Interviewer: What is the target?

Designer: It is an HPr-rel-A system PqqD family peptide chaperone from a Bacteroidales bacterium. The binder, a nanobody, is modelled against a site formed by strands and a neighbouring helix.

Interviewer: The target sequence is MKVNQSIAISENGFIFNPITGDTFTLNDSGFQILTMLKSGKSQDEIKDKLLSEYEVDELVLERYLQDFISDLKRNNLLLEE

The starting nanobody is QVQLQESGGGLVQAGGSLRLSCAASGRTSGVKTVGWFRQAPGKEREFVAAISLVDGSSYDADSVKGRFAISRDNAKNTVYLQMNSLKPEDTAVYYCAASDLLILSLTERNYDYWGQGTQVTVSS

How should we read the results?

Designer: All structures and binding changes here are computed predictions, not observations. Numbering is sequential along each chain, without an antibody scheme. Each step modifies the best design so far and is compared with it.

Interviewer: We begin with V54F and I103L. The binder's Val54, in CDR2, rests on the target's Tyr64. Ile103, in CDR3, sits among the target's Phe24, Leu26, Phe68, Asp71 and Leu72. Does the pair enhance binding?

Designer: No, it reduces predicted binding. Phe54 still meets Tyr64, but Leu103 loses Leu26 and a backbone hydrogen bond to Asp71. The binder's Lys32, Asp55 and Ser57 also lose contacts. Either replacement could be responsible.

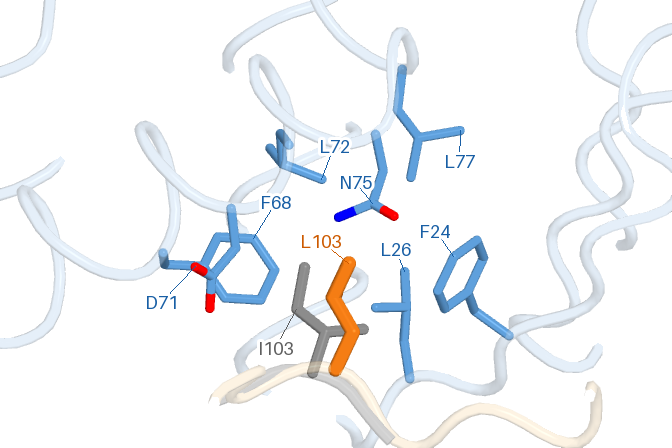
I103L near the target's Phe24, Leu26 and Phe68, with the old side chain gray, the new one orange and target residues blue. Each close-up shows one of several predicted models, with close polar atoms joined by dashes; only those that persist from model to model count as bonds in the text.

Interviewer: The binder's Asn110, in CDR3, touches the target's Phe24 and hydrogen-bonds to Asn75. How does N110H compare?

Designer: It probably matches the reference in predicted binding. Histidine keeps those contacts and adds a hydrogen bond to the target's Asp22, without evident benefit. Asparagine stays.

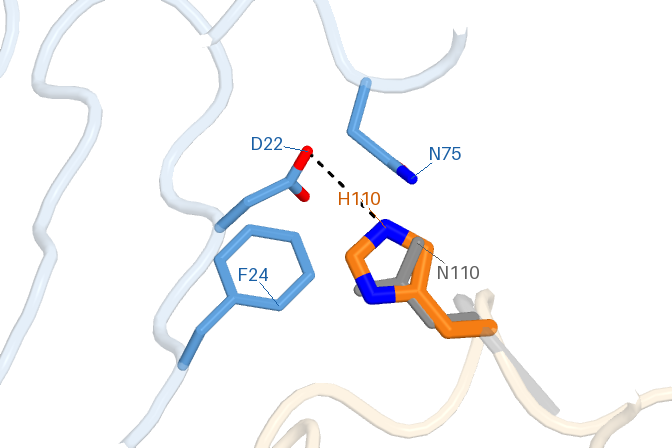
N110H with the target's Asp22, Phe24 and Asn75.

Interviewer: Next come Y59V, L102I, I103N and N110I. In CDR2, Tyr59 lies against the target's Phe14 and Thr25, while CDR3's Leu102 contacts its Tyr64, Asp67 and Phe68. Is binding lost?

Designer: Yes, predicted binding declines sharply, and the model cannot place the binder reliably. Polar asparagine in the greasy pocket around position 103 is a plausible cause, but the replacements cannot be separated.

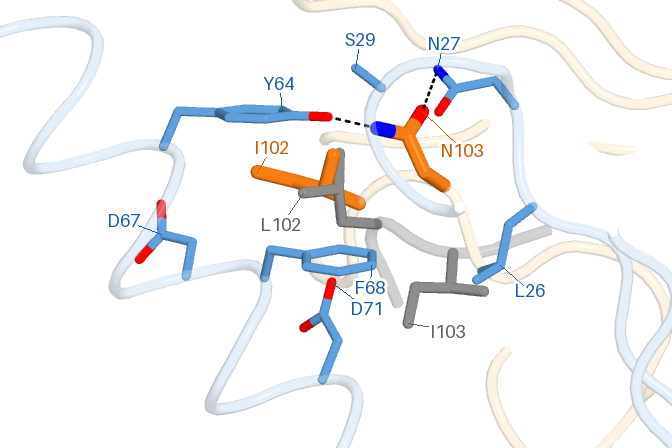
I103N and L102I near the target's Leu26, Tyr64, Phe68 and Asp71.

Interviewer: Assume I103S alone replaces the isoleucine in that pocket. Is binding predicted to drop?

Designer: Yes, steeply, with no dependable pose. Small, polar serine probably leaves the target's hydrophobic side chains without a partner.

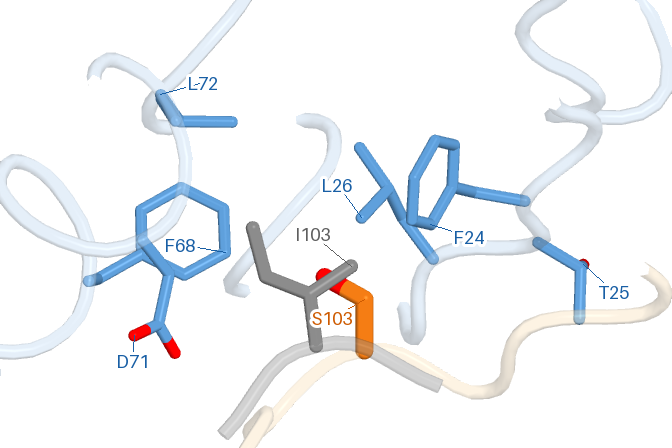
I103S with the target's Phe24, Leu26, Phe68 and Leu72.

Interviewer: Take L102S with T107I. Leu102 lies on the target's helix, and CDR3's Thr107 touches the target's Asp22 and hydrogen-bonds to its Thr23 backbone. Will this bind worse?

Designer: Yes, far worse by prediction, and its placement is uncertain. Serine gives up nonpolar surface and isoleucine lacks threonine's hydroxyl, so either might matter.

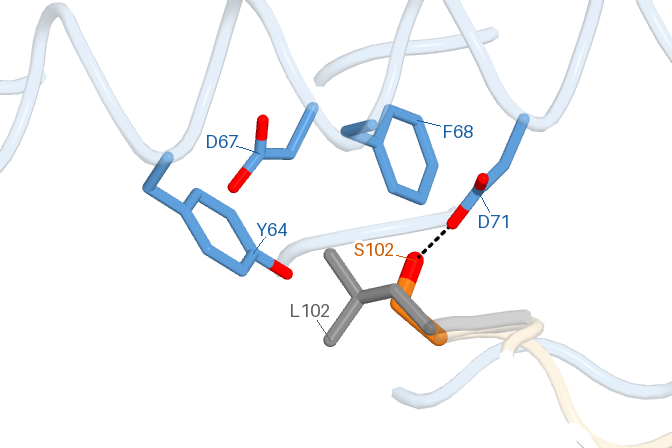
L102S beside the target's Tyr64, Asp67, Phe68 and Asp71.

Interviewer: Does L102F, at that same helix contact, reduce binding?

Designer: Yes, it greatly reduces predicted binding. Phenylalanine keeps leucine's partners, though the binder's Val54 leaves the target's Tyr64. The contacts hardly explain so large a fall; perhaps the rigid ring fits poorly.

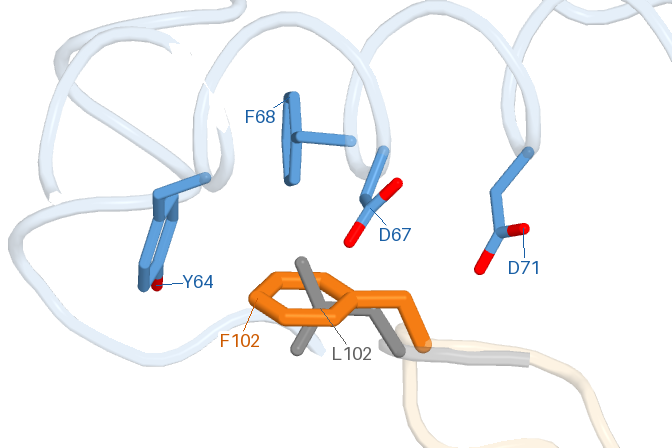
L102F beside the target's Tyr64, Asp67, Phe68 and Asp71.

Interviewer: Now L101V, L102A, L104S and N110H, all in CDR3. Leu101 touches the target's Asp71, and Leu104 lies against its Thr25, with their backbones hydrogen-bonded. Does this enhance binding?

Designer: No, predicted binding falls heavily, and no convincing pose emerges. N110H was neutral alone, so trimming the leucines is the likelier cause.

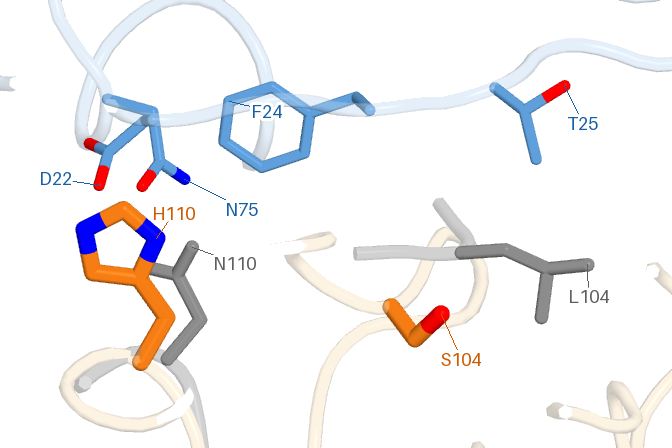
N110H and L104S, overlaid on the earlier design's pose, with the target's Asp22, Phe24, Thr25 and Asn75.

Interviewer: Evaluate I103F, where isoleucine occupies the pocket between the target's strand and helix.

Designer: It probably outperforms the reference in predicted binding, and becomes the best design so far. The ring keeps isoleucine's packing partners and also reaches the target's Leu77. Fuller filling of the pocket seems to outweigh losing the backbone bond to Asp71 and the contacts made by the binder's Lys32, Val54 and Asp55.

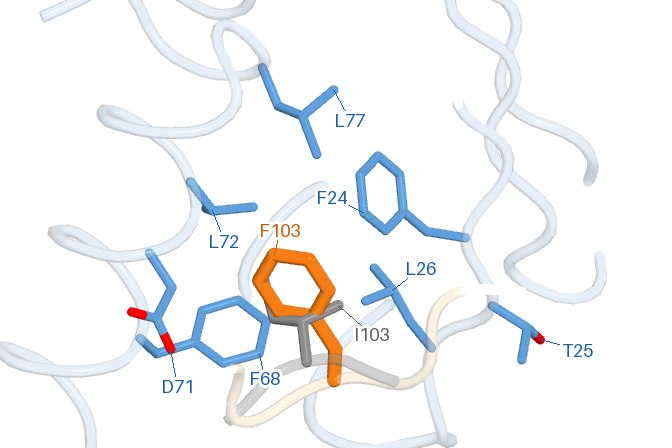
I103F among the target's Phe24, Leu26, Phe68, Leu72 and Leu77.

Interviewer: CDR3's Arg109 forms a salt bridge with the target's Asp22, and Asn110 now just rests on its Phe24. Is binding lost with R109Y and N110H?

Designer: Yes, predicted binding declines. His110 hydrogen-bonds to Asp22, but Tyr109 finds no lasting partner. Losing the charge pair is the likely cost.

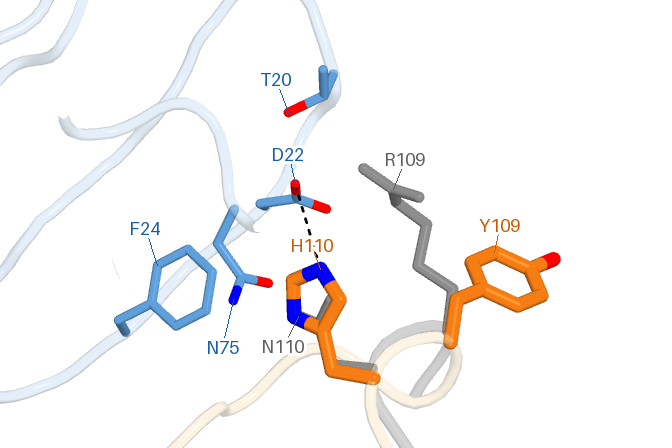
N110H and R109Y near the target's Asp22, Phe24 and Asn75.

Interviewer: Assume V54S and R109Y. Val54 now has no stable contact, while Arg109 still pairs with the target's Asp22. Is a drop predicted?

Designer: Yes, binding is predicted to drop. Neither new side chain holds on to the target, which again suggests an uncompensated salt bridge loss.

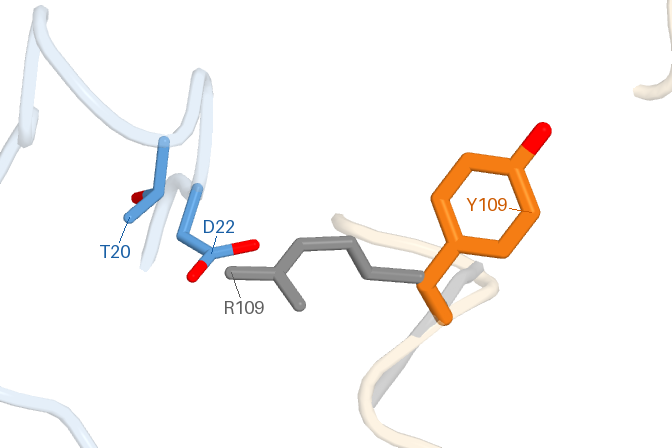
R109Y near the target's Thr20 and Asp22.

Interviewer: Consider S52N, T107N, R109Y and N110H. CDR2's Ser52 has no regular partner, and the other binder residues lie along the target's Asp22, Thr23 and Phe24. Will this bind worse?

Designer: No, better by prediction, and the whole set is carried forward. Asn107 hydrogen-bonds to the backbone of the target's Gly21 as well as Thr23. Tyr109 now hydrogen-bonds to Asp22, His110 lies against Asp22 and Phe24, and Asn52 grazes the target's Asn27. R109Y with N110H fared worse before, so the asparagines apparently change the setting.

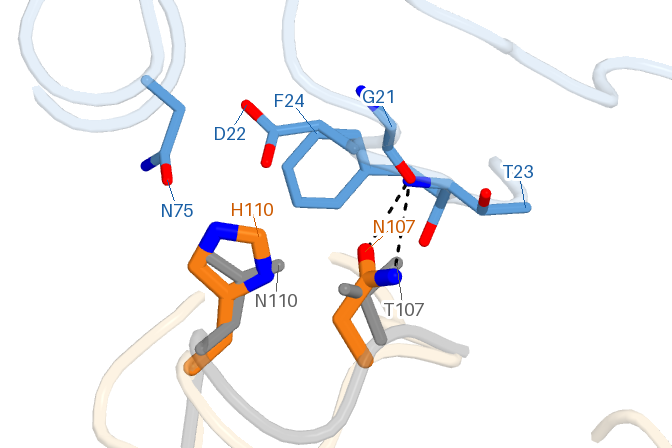
T107N and N110H with the target's Gly21, Asp22, Thr23 and Phe24.

Interviewer: The binder's Phe103 spans the pocket out to the target's Leu77. Does F103W reduce binding?

Designer: Yes, drastically in the prediction, leaving no trustworthy pose. Tryptophan is probably too bulky for this space.

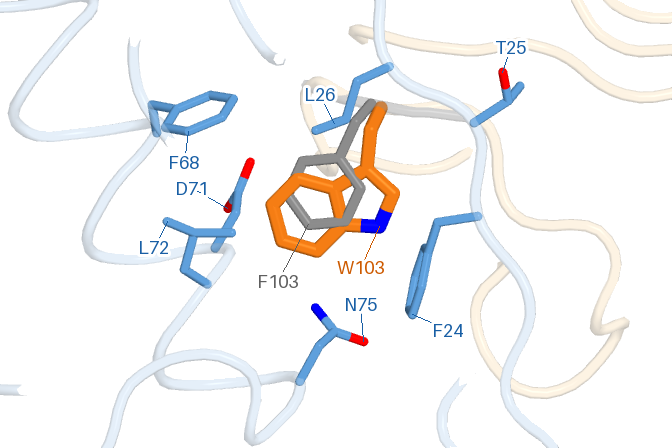
F103W with the target's Phe24, Leu26, Phe68 and Leu72.

Interviewer: Leu104 pairs with the target's Thr25, and CDR3's Ser105 sits against its Phe24. Do L104I and S105L enhance binding?

Designer: No, predicted binding is much weaker, and the pose is unresolved. Altered branching or added bulk may disturb the backbone pairing.

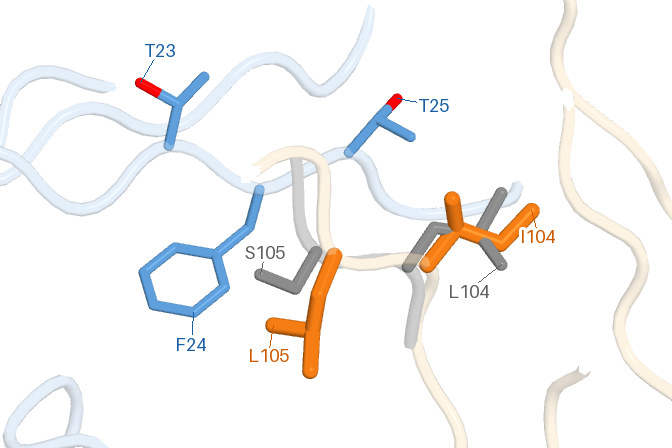
L104I and S105L along the target's Thr23, Phe24 and Thr25.

Interviewer: Evaluate V54S with G56D. Neither of these CDR2 residues consistently touches the target.

Designer: The pair probably outperforms the reference in predicted binding, and both are kept. Ser54 only brushes the target's Asn27, Asp56 has no steady partner, and the binder's His110 gains a hydrogen bond to the target's Asn75. These contacts explain little, so the effect may be indirect.

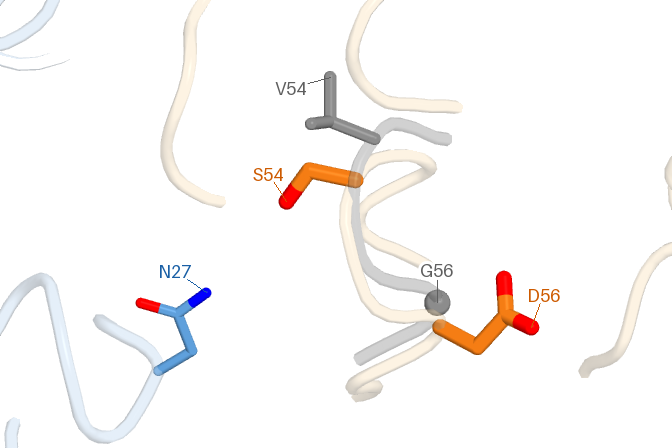
V54S and G56D near the target's Asn27.

Interviewer: CDR2's Ser57 skims the target's Asn27, and Tyr109 hydrogen-bonds to its Asp22. Is binding lost with S57I and Y109N?

Designer: Yes, predicted binding declines severely. Ile57 settles against Asn27, but Asn109 scarcely reaches Asp22, and His110 loses its bond to the target's Asn75. Shortening side chain 109 may be costly, though it is not isolated here.

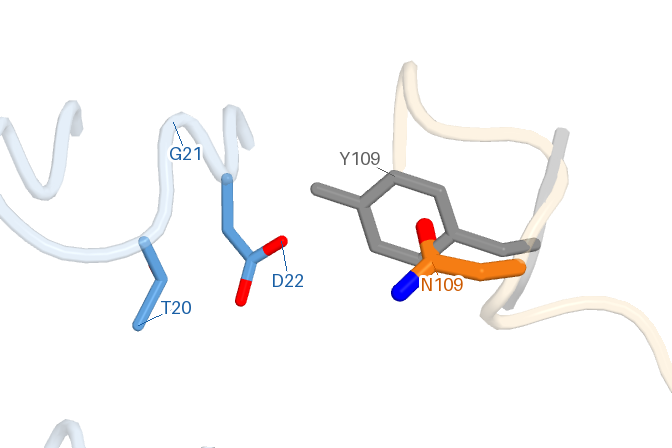
Y109N near the target's Thr20, Gly21 and Asp22.

Interviewer: Assume F103H and L106I. Phe103 fills the pocket, while CDR3's Leu106 touches the target's Phe14 and pairs backbones with its Thr23. Is binding predicted to drop?

Designer: Yes, a long way, with no credible placement. Histidine's polarity probably suits the pocket poorly, and isoleucine could also upset the pairing.

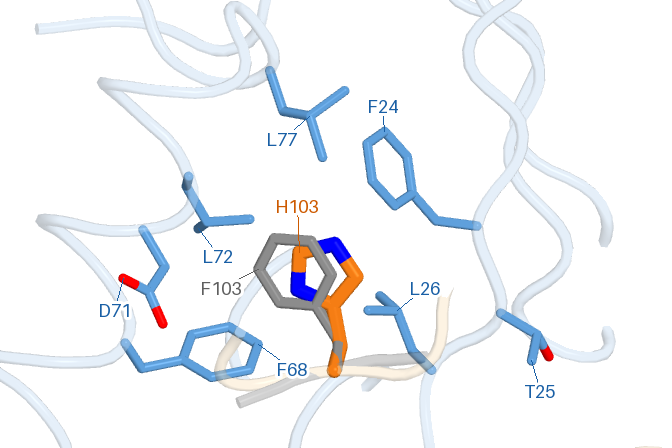
F103H, overlaid on the earlier design's pose, with the target's Phe24, Leu26, Phe68 and Leu77.

Interviewer: The binder's Asn107 hydrogen-bonds to the backbone of the target's Gly21 and Thr23. Will N107T bind worse?

Designer: Yes, worse by prediction. Threonine keeps the Thr23 bond but misses Gly21. Although the binder's Leu106 gains contact with the target's Phe24, Tyr109 loses its bond to Asp22. This suggests asparagine both grips the backbone and helps position the tyrosine.

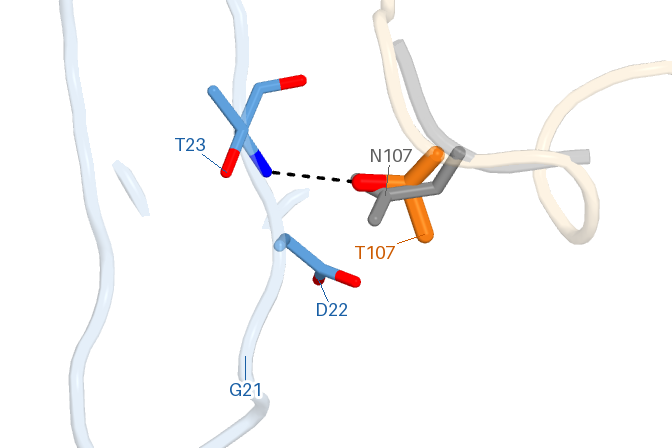
N107T with the target's Gly21, Asp22 and Thr23.

Interviewer: Which design is best overall?

Designer: The one carrying S52N, V54S, G56D, I103F, T107N, R109Y and N110H. Its predicted binding is far better than the start's, and its interface is modelled with confidence.

Its sequence is QVQLQESGGGLVQAGGSLRLSCAASGRTSGVKTVGWFRQAPGKEREFVAAINLSDDSSYDADSVKGRFAISRDNAKNTVYLQMNSLKPEDTAVYYCAASDLLFLSLNEYHYDYWGQGTQVTVSS

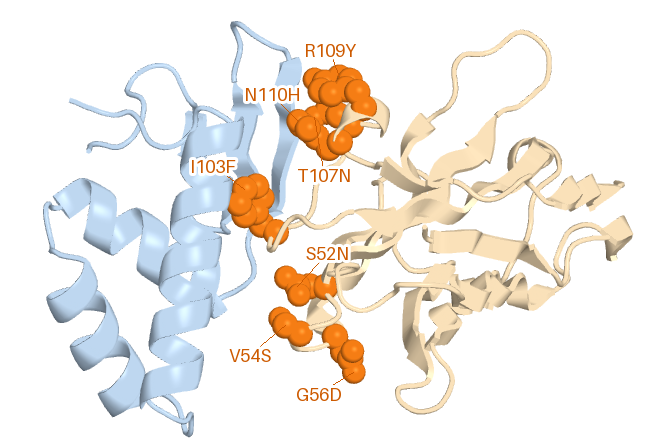
The final complex, with the target pale blue, the binder pale orange and side chains that differ from the start as orange spheres.

Interviewer: What does this target want from a binder?

Designer: The predictions favor an interface carried mainly by CDR3. Phe103 fills the hydrophobic pocket, Leu102 lies on the helix, and Leu104 and Leu106 pair with the target's strand. Asn107 bonds to the target's backbone, and position 109 seems to need a side chain that reaches the target's Asp22: arginine, or tyrosine alongside Asn107. Position 110 accepts asparagine or histidine. In support, the binder's Asp100 pairs with the target's Arg74, Tyr59 covers its Phe14 and Thr25, and Asp55 bonds to its Asn27.

The predictions argue against polar or oversized residues at 103 and phenylalanine at 102. Less certainly, since those replacements came in groups, they discourage trimming the CDR3 leucines or reshaping residues 104 to 106.